# Side-chain changes in a minibinder against a bacterial tRNA methyltransferase

The target was bacterial tRNA (cytidine(34)-2'-O)-methyltransferase.

Target sequence: MFNIVLVEPEIPPNTGNVIRLAANTGCRLHLVEPLGFSMDDKHMRRAGLDYHEYAQVLRHANWQALLDSQQPQPGRLFAMTTQGTSSLYDMRFLPGDWLVFGSETKGLAPEVREFFPAIQRLKVPMRPDQRSLNLSNTVAVTVFEAWRQNGFAGATCLPNIE

Starting binder sequence: HREAREAAERRRKYIELKGLMERLLARLRGYGGSQKLINRVKFLQQKLQFMYDNKESVSDFDNLRAMYEKQKALVDEEERQ

Predicted starting complex, target first:
Amino acid sequence: MFNIVLVEPEIPPNTGNVIRLAANTGCRLHLVEPLGFSMDDKHMRRAGLDYHEYAQVLRHANWQALLDSQQPQPGRLFAMTTQGTSSLYDMRFLPGDWLVFGSETKGLAPEVREFFPAIQRLKVPMRPDQRSLNLSNTVAVTVFEAWRQNGFAGATCLPNIE
Amino acid sequence: HREAREAAERRRKYIELKGLMERLLARLRGYGGSQKLINRVKFLQQKLQFMYDNKESVSDFDNLRAMYEKQKALVDEEERQ
């Protein structure tokens, strides 16, 4: 329902967890190269992914290539960054929105960061002076908030509905 | 007072960029430019309008100007061929 973008991800287990998350939530997953690992990396396989989950991942040579091929609406992309000016909880998310995440060690490349005006740079609220959340946790929190706002459309609600 | 000056500067940048992008798109269509570059200029036009409607900062418009200049260079190169 949403588009998840990992820009230049570096750590195989994090990307593996996000591939699983995308399958679990019905999101499309995009990876913007370069990757810090091979898609055949054994630590990716240890996340328990099957071949079908790998096959659904879209890869793009660079940020411009993603924009060229996907043609997103400019107002419907949001960057999750520790330098964001607004909480993700203050943003209204819609189906088809683009949720963009940087690399584990460097965050978003300058070209990508400069693409996003302040209103489209969001952060996860945290207590002061805390380390950043792990990439896969940040993606999960963001996707589930966006999905919650949209009534968990397409979810099986039997275990958690009164 | 300050808000009025910022709004005037934002509007000036918006008008300038809008004209630049319209002329670049017209150039592309005039020499039969690639659909790829046409789509990129159209994307920048949509982005400009979104940013203006949301009263984005002057520095964000400067970043958009840099994106425009990059595409203009590619159009200049394509047209020479």
């Amino acid at each position: 329902m949403f588009n998840i973008v990992l820009v230049e991800p570096e750590i195989p287990p994090n990307t593996g967890n996000v591939i699983r998350l995308a399958a679990n939530t019905g999101c499309r997953l995009h990876l913007v190269e370069p990757l810090g690992f091979s898609m055949d990396d054994k630590h990716m396989r240890r996340a328990g992914l099957d071949y079908h989950e790998y096959a659904q991942v879209l890869r793009h040579a660079n940020w411009q290539a993603l924009l060229d091929s996907q043609q997103p609406q400019p107002g419907r992309l949001f960057a999750m960054t520790t330098q964001g000016t607004s909480s993700l909880y203050d943003m209204r998310f819609l189906p088809g929105d683009w949720l963009v995440f940087g690399s584990e060690t460097k965050g978003l490349a300058p070209e990508v960061r400069e693409f996003f005006p302040a209103i489209q740079r969001l952060k996860v609220p945290m207590r002061p002076d805390q380390r950043s959340l792990n990439l896969s946790n940040t993606v999960a929190v963001t996707v589930f908030e966006a999905w919650r706002q949209n009534g968990f459309a397409g979810a099986t609600c039997l275990p958690n509905i009164e | 007072h300050r808000e009025a000056r910022e709004a005037a500067e934002r509007r000036r940048k918006y008008i300038e960029l809008k004209g630049l992008m319209e002329r670049l798109l017209a150039r592309l269509r005039g020499y039969g430019g690639s659909q790829k570059l046409i789509n990129r200029v159209k994307f920048l036009q949509q982005k400009l309008q979104f940013m203006y409607d949301n009263k984005e900062s002057v520095s964000d418009f400067d970043n958009l100007r840099a994106m425009y200049e990059k595409q203009k260079a590619l159009v200049d190169e394509e047209e020479r061929q």

Every structure and every effect described here was computed rather than measured.

## Variant 1: binder position 67

Arginine in place of Met67 sent predicted affinity sharply down. In the parent sequence, meaning the best design so far, this methionine on helix 3 lay against the target's Phe115. With arginine, the binder could not be placed reliably on the target. Methionine is flexible and nonpolar, a good match for an aromatic ring, and a charged group probably fitted that patch poorly. The starting design remained the parent.

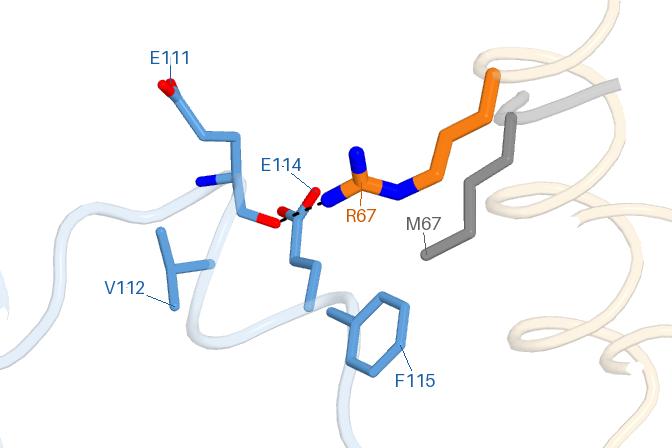
Arginine (orange) in place of the binder's Met67 (gray), with target residues Glu111, Val112, Glu114 and Phe115 in blue. Throughout, dashed lines are the polar contacts of just the one model drawn; the text counts only contacts that most of the models share.

## Variant 2: binder position 43

Leucine in place of Phe43: a far worse binder, by prediction. From helix 2, the phenylalanine had nestled among the target's Leu67, Pro74 and Phe115, whereas the leucine variant had no dependable binding arrangement. Leucine is also hydrophobic, which suggested that this patch needed the size or flat shape of the ring as well. Phe43 stayed.

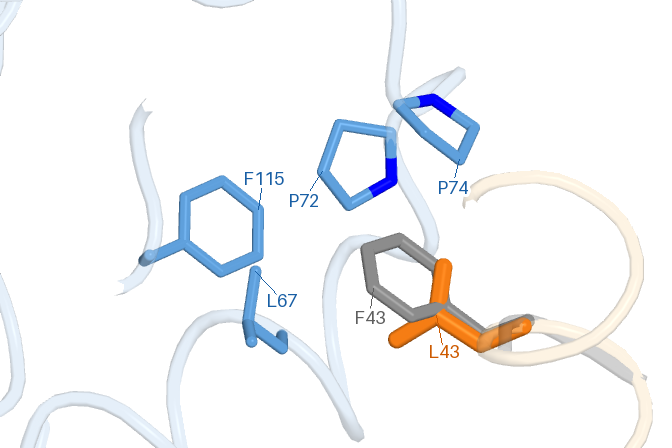
Leucine in place of Phe43, laid onto the parent's pose, with target residues Leu67, Pro72, Pro74 and Phe115.

## Variant 3: binder position 70

With glutamate in place of Lys70, the binder was predicted to fall far short of the parent sequence. The lysine, on helix 3, had formed a salt bridge with the target's Glu111. Reversing the charge presumably turned attraction into repulsion, although the new complex was too uncertain to show this. The mutation was discarded.

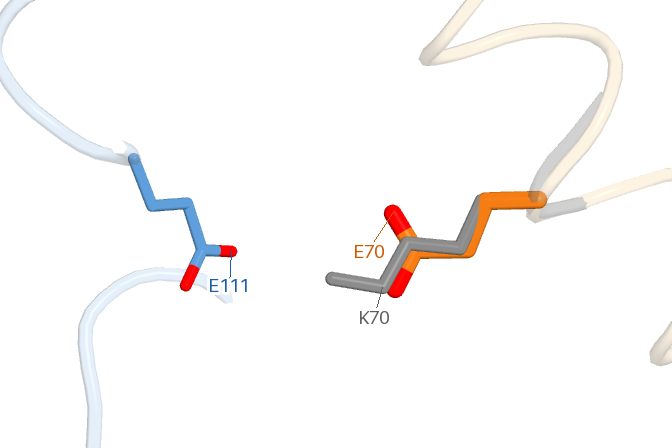
Glutamate in place of Lys70, overlaid on the parent's pose, with the target's Glu111.

## Variant 4: binder position 46

Isoleucine in place of Gln46 seemed strongly unfavorable to predicted binding. This helix 2 glutamine had rested on the target's Pro74, and without it the binder's position became uncertain. A hydrophobic side chain can suit a proline ring, but isoleucine branches close to the backbone and may have been unable to lie as the flexible glutamine did. The parent kept Gln46.

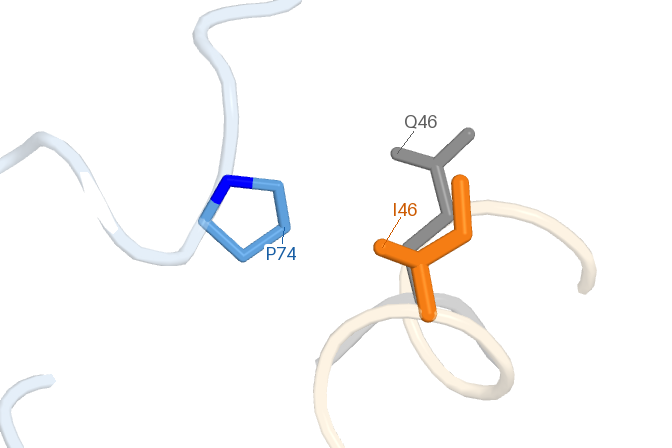
Isoleucine in place of Gln46, with the target's Pro74.

## Variant 5: binder position 66

Lysine in place of Ala66 moved predicted affinity up. The alanine, on helix 3, had made no lasting contact, while the longer lysine just reached the target's Glu114. A polar side chain may have suited this edge of the interface better than a methyl group, though so faint a contact explained little. The mutation was carried forward into the parent sequence.

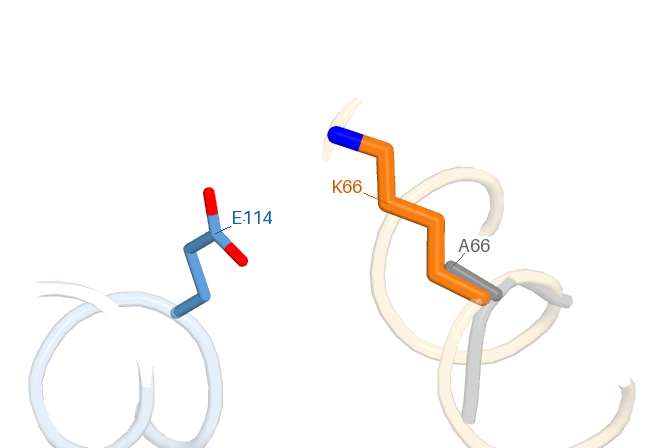
Lysine in place of Ala66, with the target's Glu114.

## Variant 6: binder position 71

Histidine in place of the binder's Gln71: a much poorer predicted binder. The glutamine, on helix 3, had only grazed the target's Gln64, yet the histidine variant yielded no trustworthy complex. A rigid ring may have been harder to accommodate than a flexible amide, but the contacts did not account for so large a loss. The glutamine was retained.

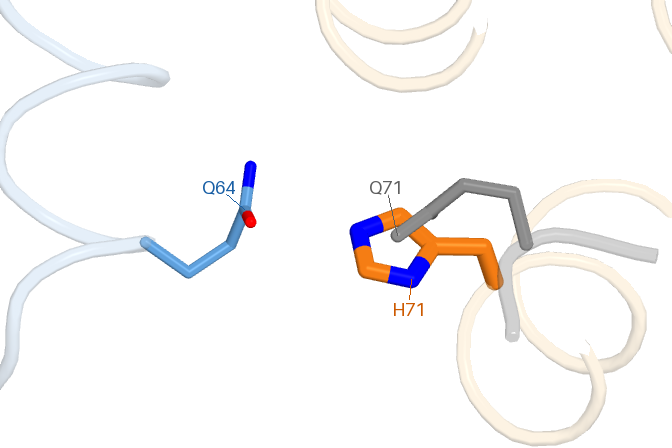
Histidine in place of the binder's Gln71, with the target's Gln64.

## Variant 7: binder position 40

With histidine in place of Arg40, the modelled binder appeared to underperform the parent sequence by a wide margin. The arginine, on helix 2, had leaned on the target's Gln64 and formed a salt bridge with its Asp68. The variant's contacts could not be assigned with confidence. Histidine is shorter and mostly uncharged at neutral pH, so it probably supplied neither the reach nor the charge. Arg40 stayed.

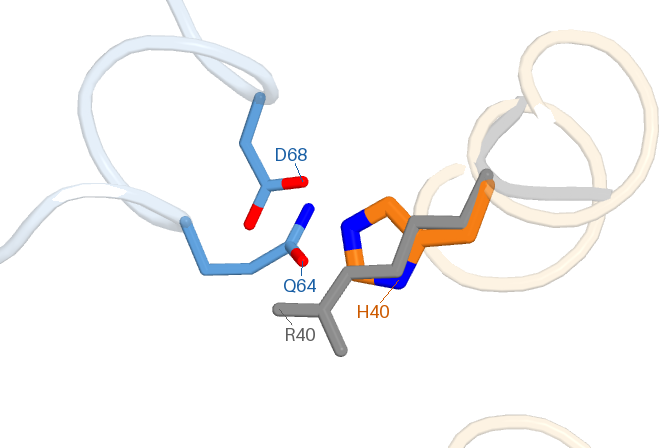
Histidine in place of Arg40, superimposed on the parent's pose, with target residues Gln64 and Asp68.

## Variant 8: binder position 39

Threonine in place of Asn39 seemed unfavorable to computed binding. Both side chains, on helix 2, merely brushed the target's Gln71, so the contacts offered no explanation. One possibility was that the branched threonine sat awkwardly in this stretch of helix. The mutation was not kept.

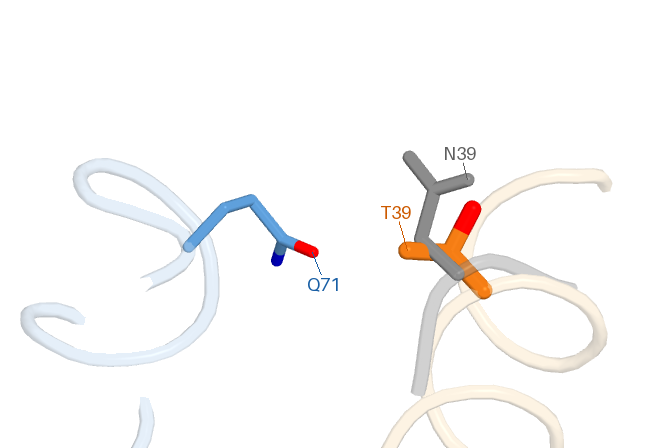
Threonine in place of Asn39, with the target's Gln71.

## Variant 9: binder position 57

Leucine in place of Ser57 raised predicted affinity. The serine, in the loop between helices 2 and 3, had no consistent partner on the target. Leucine reached across to the target's Ala118, and this added nonpolar contact was a plausible source of the gain. The variant, now carrying Leu57 and Lys66, became the parent sequence.

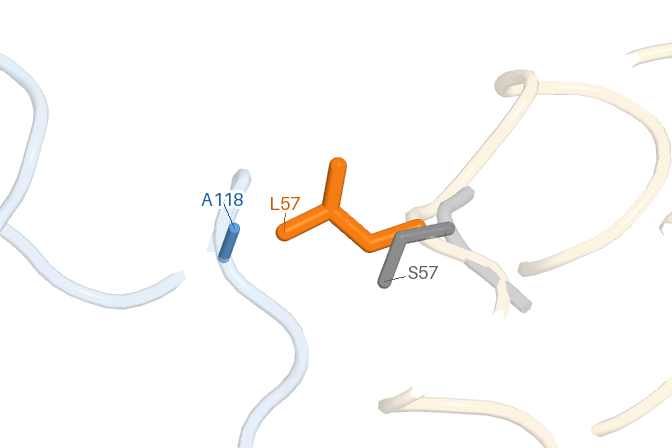
Leucine in place of Ser57, with the target's Ala118.

## Variant 10: binder position 56

Alanine in place of Glu56: a far better binder, by prediction. This loop glutamate had pressed against the target's Pro117 and Ile119 and hydrogen-bonded to the backbone of Ile119. Alanine only skimmed those residues, and a salt bridge that the binder's Lys66 had by then formed with the target's Glu114 also disappeared.

The contacts alone therefore did not explain the gain. Holding a carboxylate against nonpolar residues strips it of water, and that cost may have exceeded what the hydrogen bond repaid. Ala56 joined Leu57 and Lys66 in the parent sequence.

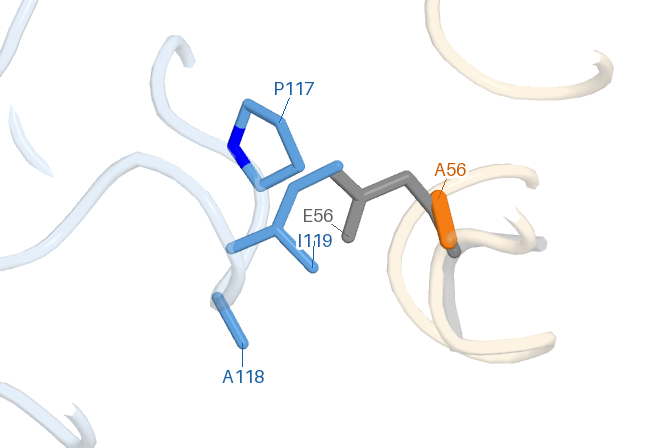
Alanine in place of Glu56, with target residues Pro117, Ala118 and Ile119.

## Variant 11: binder position 43

With valine in place of Phe43, the binder was expected to bind far more weakly than the parent sequence. The ring had spanned the target's Leu67, Pro72, Pro74 and Phe115, and valine held on to none of them. Elsewhere, the binder's Met51 met the target's Pro117 and Lys66 regained its salt bridge to the target's Glu114, without making up the loss. Like the leucine result, this suggested that smaller aliphatic side chains could not fill the site. Phe43 was retained.

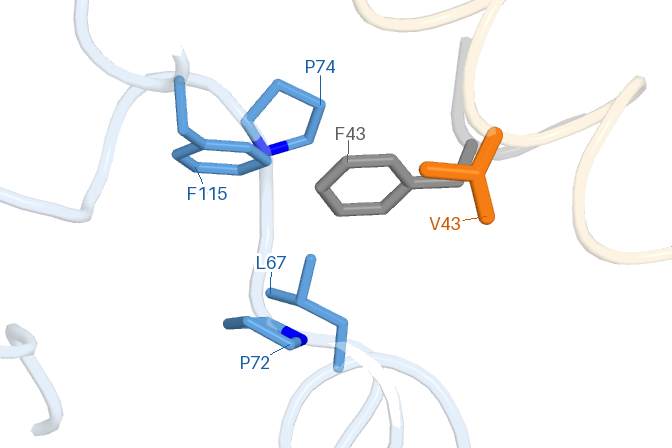
Valine in place of Phe43, with target residues Leu67, Pro72, Pro74 and Phe115.

## Variant 12: binder position 47

Valine in place of Lys47 seemed to work against predicted binding. This helix 2 lysine had lain along the target's Pro74 and Phe115 and hydrogen-bonded to the backbone of Phe115. Valine kept only the Pro74 contact, and the binder's Phe43 lost touch with the target's Pro72.

The binder's Met51, Asn54 and Lys66 gained contacts with the target's Pro117, Ile119 and Glu114, respectively. These apparently could not replace a long hydrocarbon stem tipped with a hydrogen-bond donor. The parent kept Lys47.

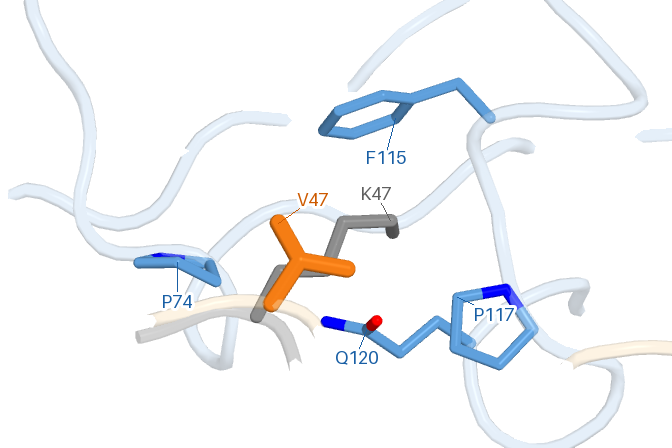
Valine in place of Lys47, with target residues Pro74, Phe115, Pro117 and Gln120.

## Variant 13: binder position 63

Arginine in place of Asn63 left predicted affinity essentially flat. The asparagine, on helix 3, had sat against the target's Glu114. Arginine preserved that contact and added a salt bridge to the same residue, but it also brought its positive charge near the target's Arg121. A new ion pair seemed to be worth little in these mixed surroundings, and the mutation was not adopted.

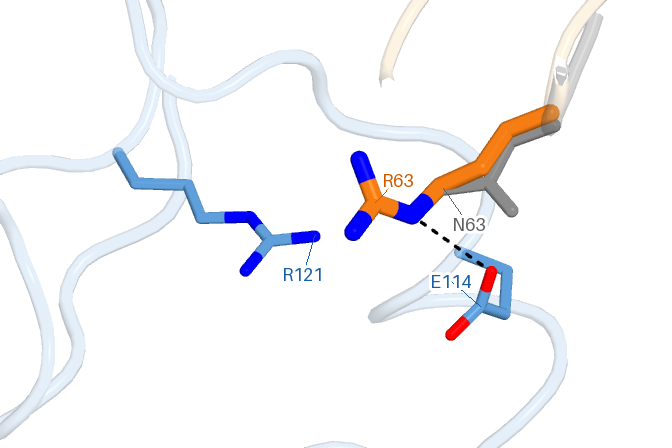
Arginine in place of Asn63, with target residues Glu114 and Arg121.

## Variant 14: binder position 63

Lysine in place of Asn63: no appreciable change in predicted binding. Lysine gave up the contact with the target's Glu114 and approached the like charge of its Arg121, with no salt bridge to compensate. Since asparagine, arginine and lysine fared alike despite different contacts, the simplest inference was that those contacts mattered little. Asn63 stayed.

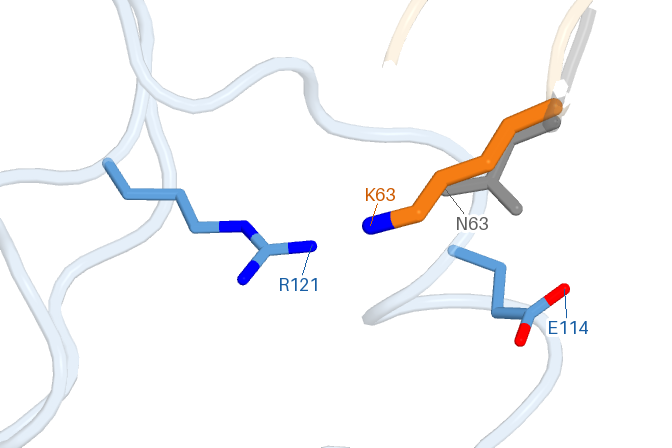
Lysine in place of Asn63, with target residues Glu114 and Arg121.

## Variant 15: binder position 40

With asparagine in place of Arg40, the binder was predicted to trail far behind the parent sequence. The short, neutral amide scarcely reached the target's Gln64 and Asp68, so arginine's salt bridge was gone, and the binder's Phe43 slipped away from the target's Pro72. New salt bridges from the binder's Lys36 and Lys66 to the target's Asp68 and Glu114, respectively, did not rescue it. As with histidine, the result pointed to a need for length and positive charge at position 40 itself. The mutation was dropped.

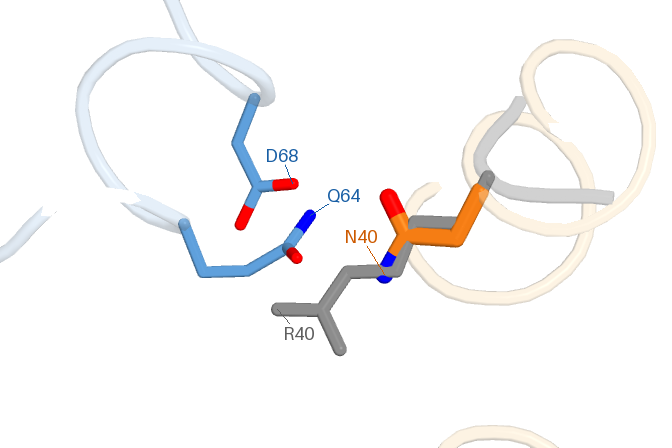
Asparagine in place of Arg40, with target residues Gln64 and Asp68.

## Variant 16: binder position 66

Asparagine in place of Lys66 seemed largely inconsequential for predicted binding. In the parent sequence the lysine made only glancing contact with the target's Glu114, and asparagine had no steady partner. Positive charge was thus apparently dispensable here, and the earlier gain over alanine may have reflected polarity more than a specific ion pair. Lys66 was kept.

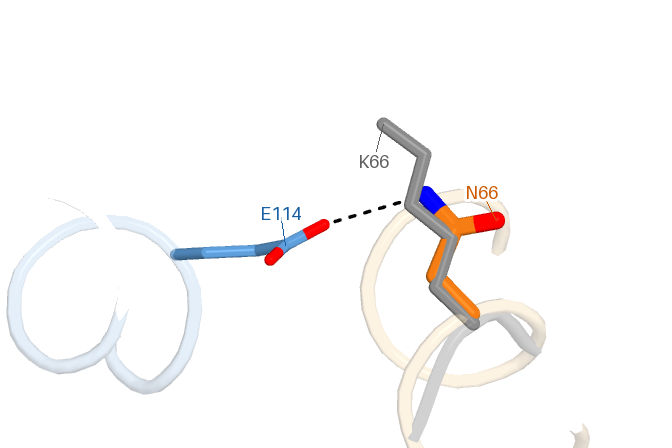
Asparagine in place of Lys66, with the target's Glu114.

## The overall best design and the target's preferences

The best design carried alanine in place of Glu56, leucine in place of Ser57 and lysine in place of Ala66. It was predicted to bind far better than the starting design, and its interface was modelled with confidence.

Final binder sequence: HREAREAAERRRKYIELKGLMERLLARLRGYGGSQKLINRVKFLQQKLQFMYDNKALVSDFDNLRKMYEKQKALVDEEERQ

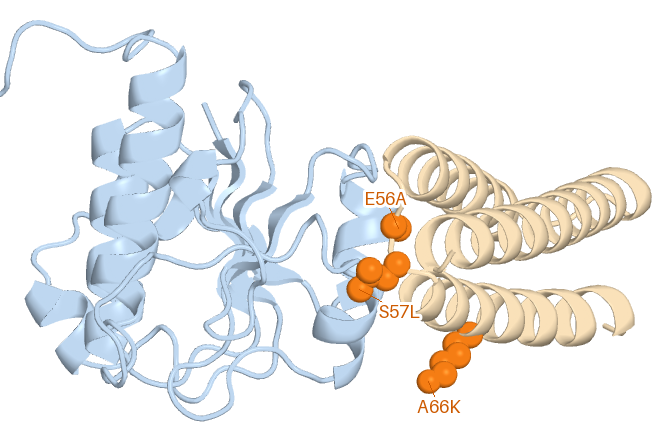
The whole final complex, with the target in pale blue, the binder in pale orange and the side chains that differ from the start as orange spheres.

On helix 2, the predictions favored a large aromatic side chain at position 43, covering the target's Leu67, Pro72, Pro74 and Phe115. Beside it they favored a flexible glutamine at 46 against the target's Pro74, and a lysine at 47 long enough to reach the backbone of its Phe115. Position 40 did best with arginine, paired with the target's Asp68. On helix 3, the preferences were a nonpolar methionine at 67 against the target's Phe115 and a positive residue at 70 facing its Glu111. The binder's Phe50 and Asp60 also lay in the interface, but their importance was not tested.

In the loop, the predictions favored a small, uncharged residue at 56 and a hydrophobic one at 57 that could reach the target's Ala118. Positions 63 and 66 tolerated each of the polar residues tried.

The predictions argued against smaller aliphatic residues at binder position 43, shorter neutral ones at 40, arginine at 67, a negative charge at 70 and histidine at 71. They also disfavored the side chains branched near the backbone that were tried at 39, 46 and 47. Overall, they favored preserving the shape and charge of the central contacts, whose loss was not repaid by new contacts elsewhere.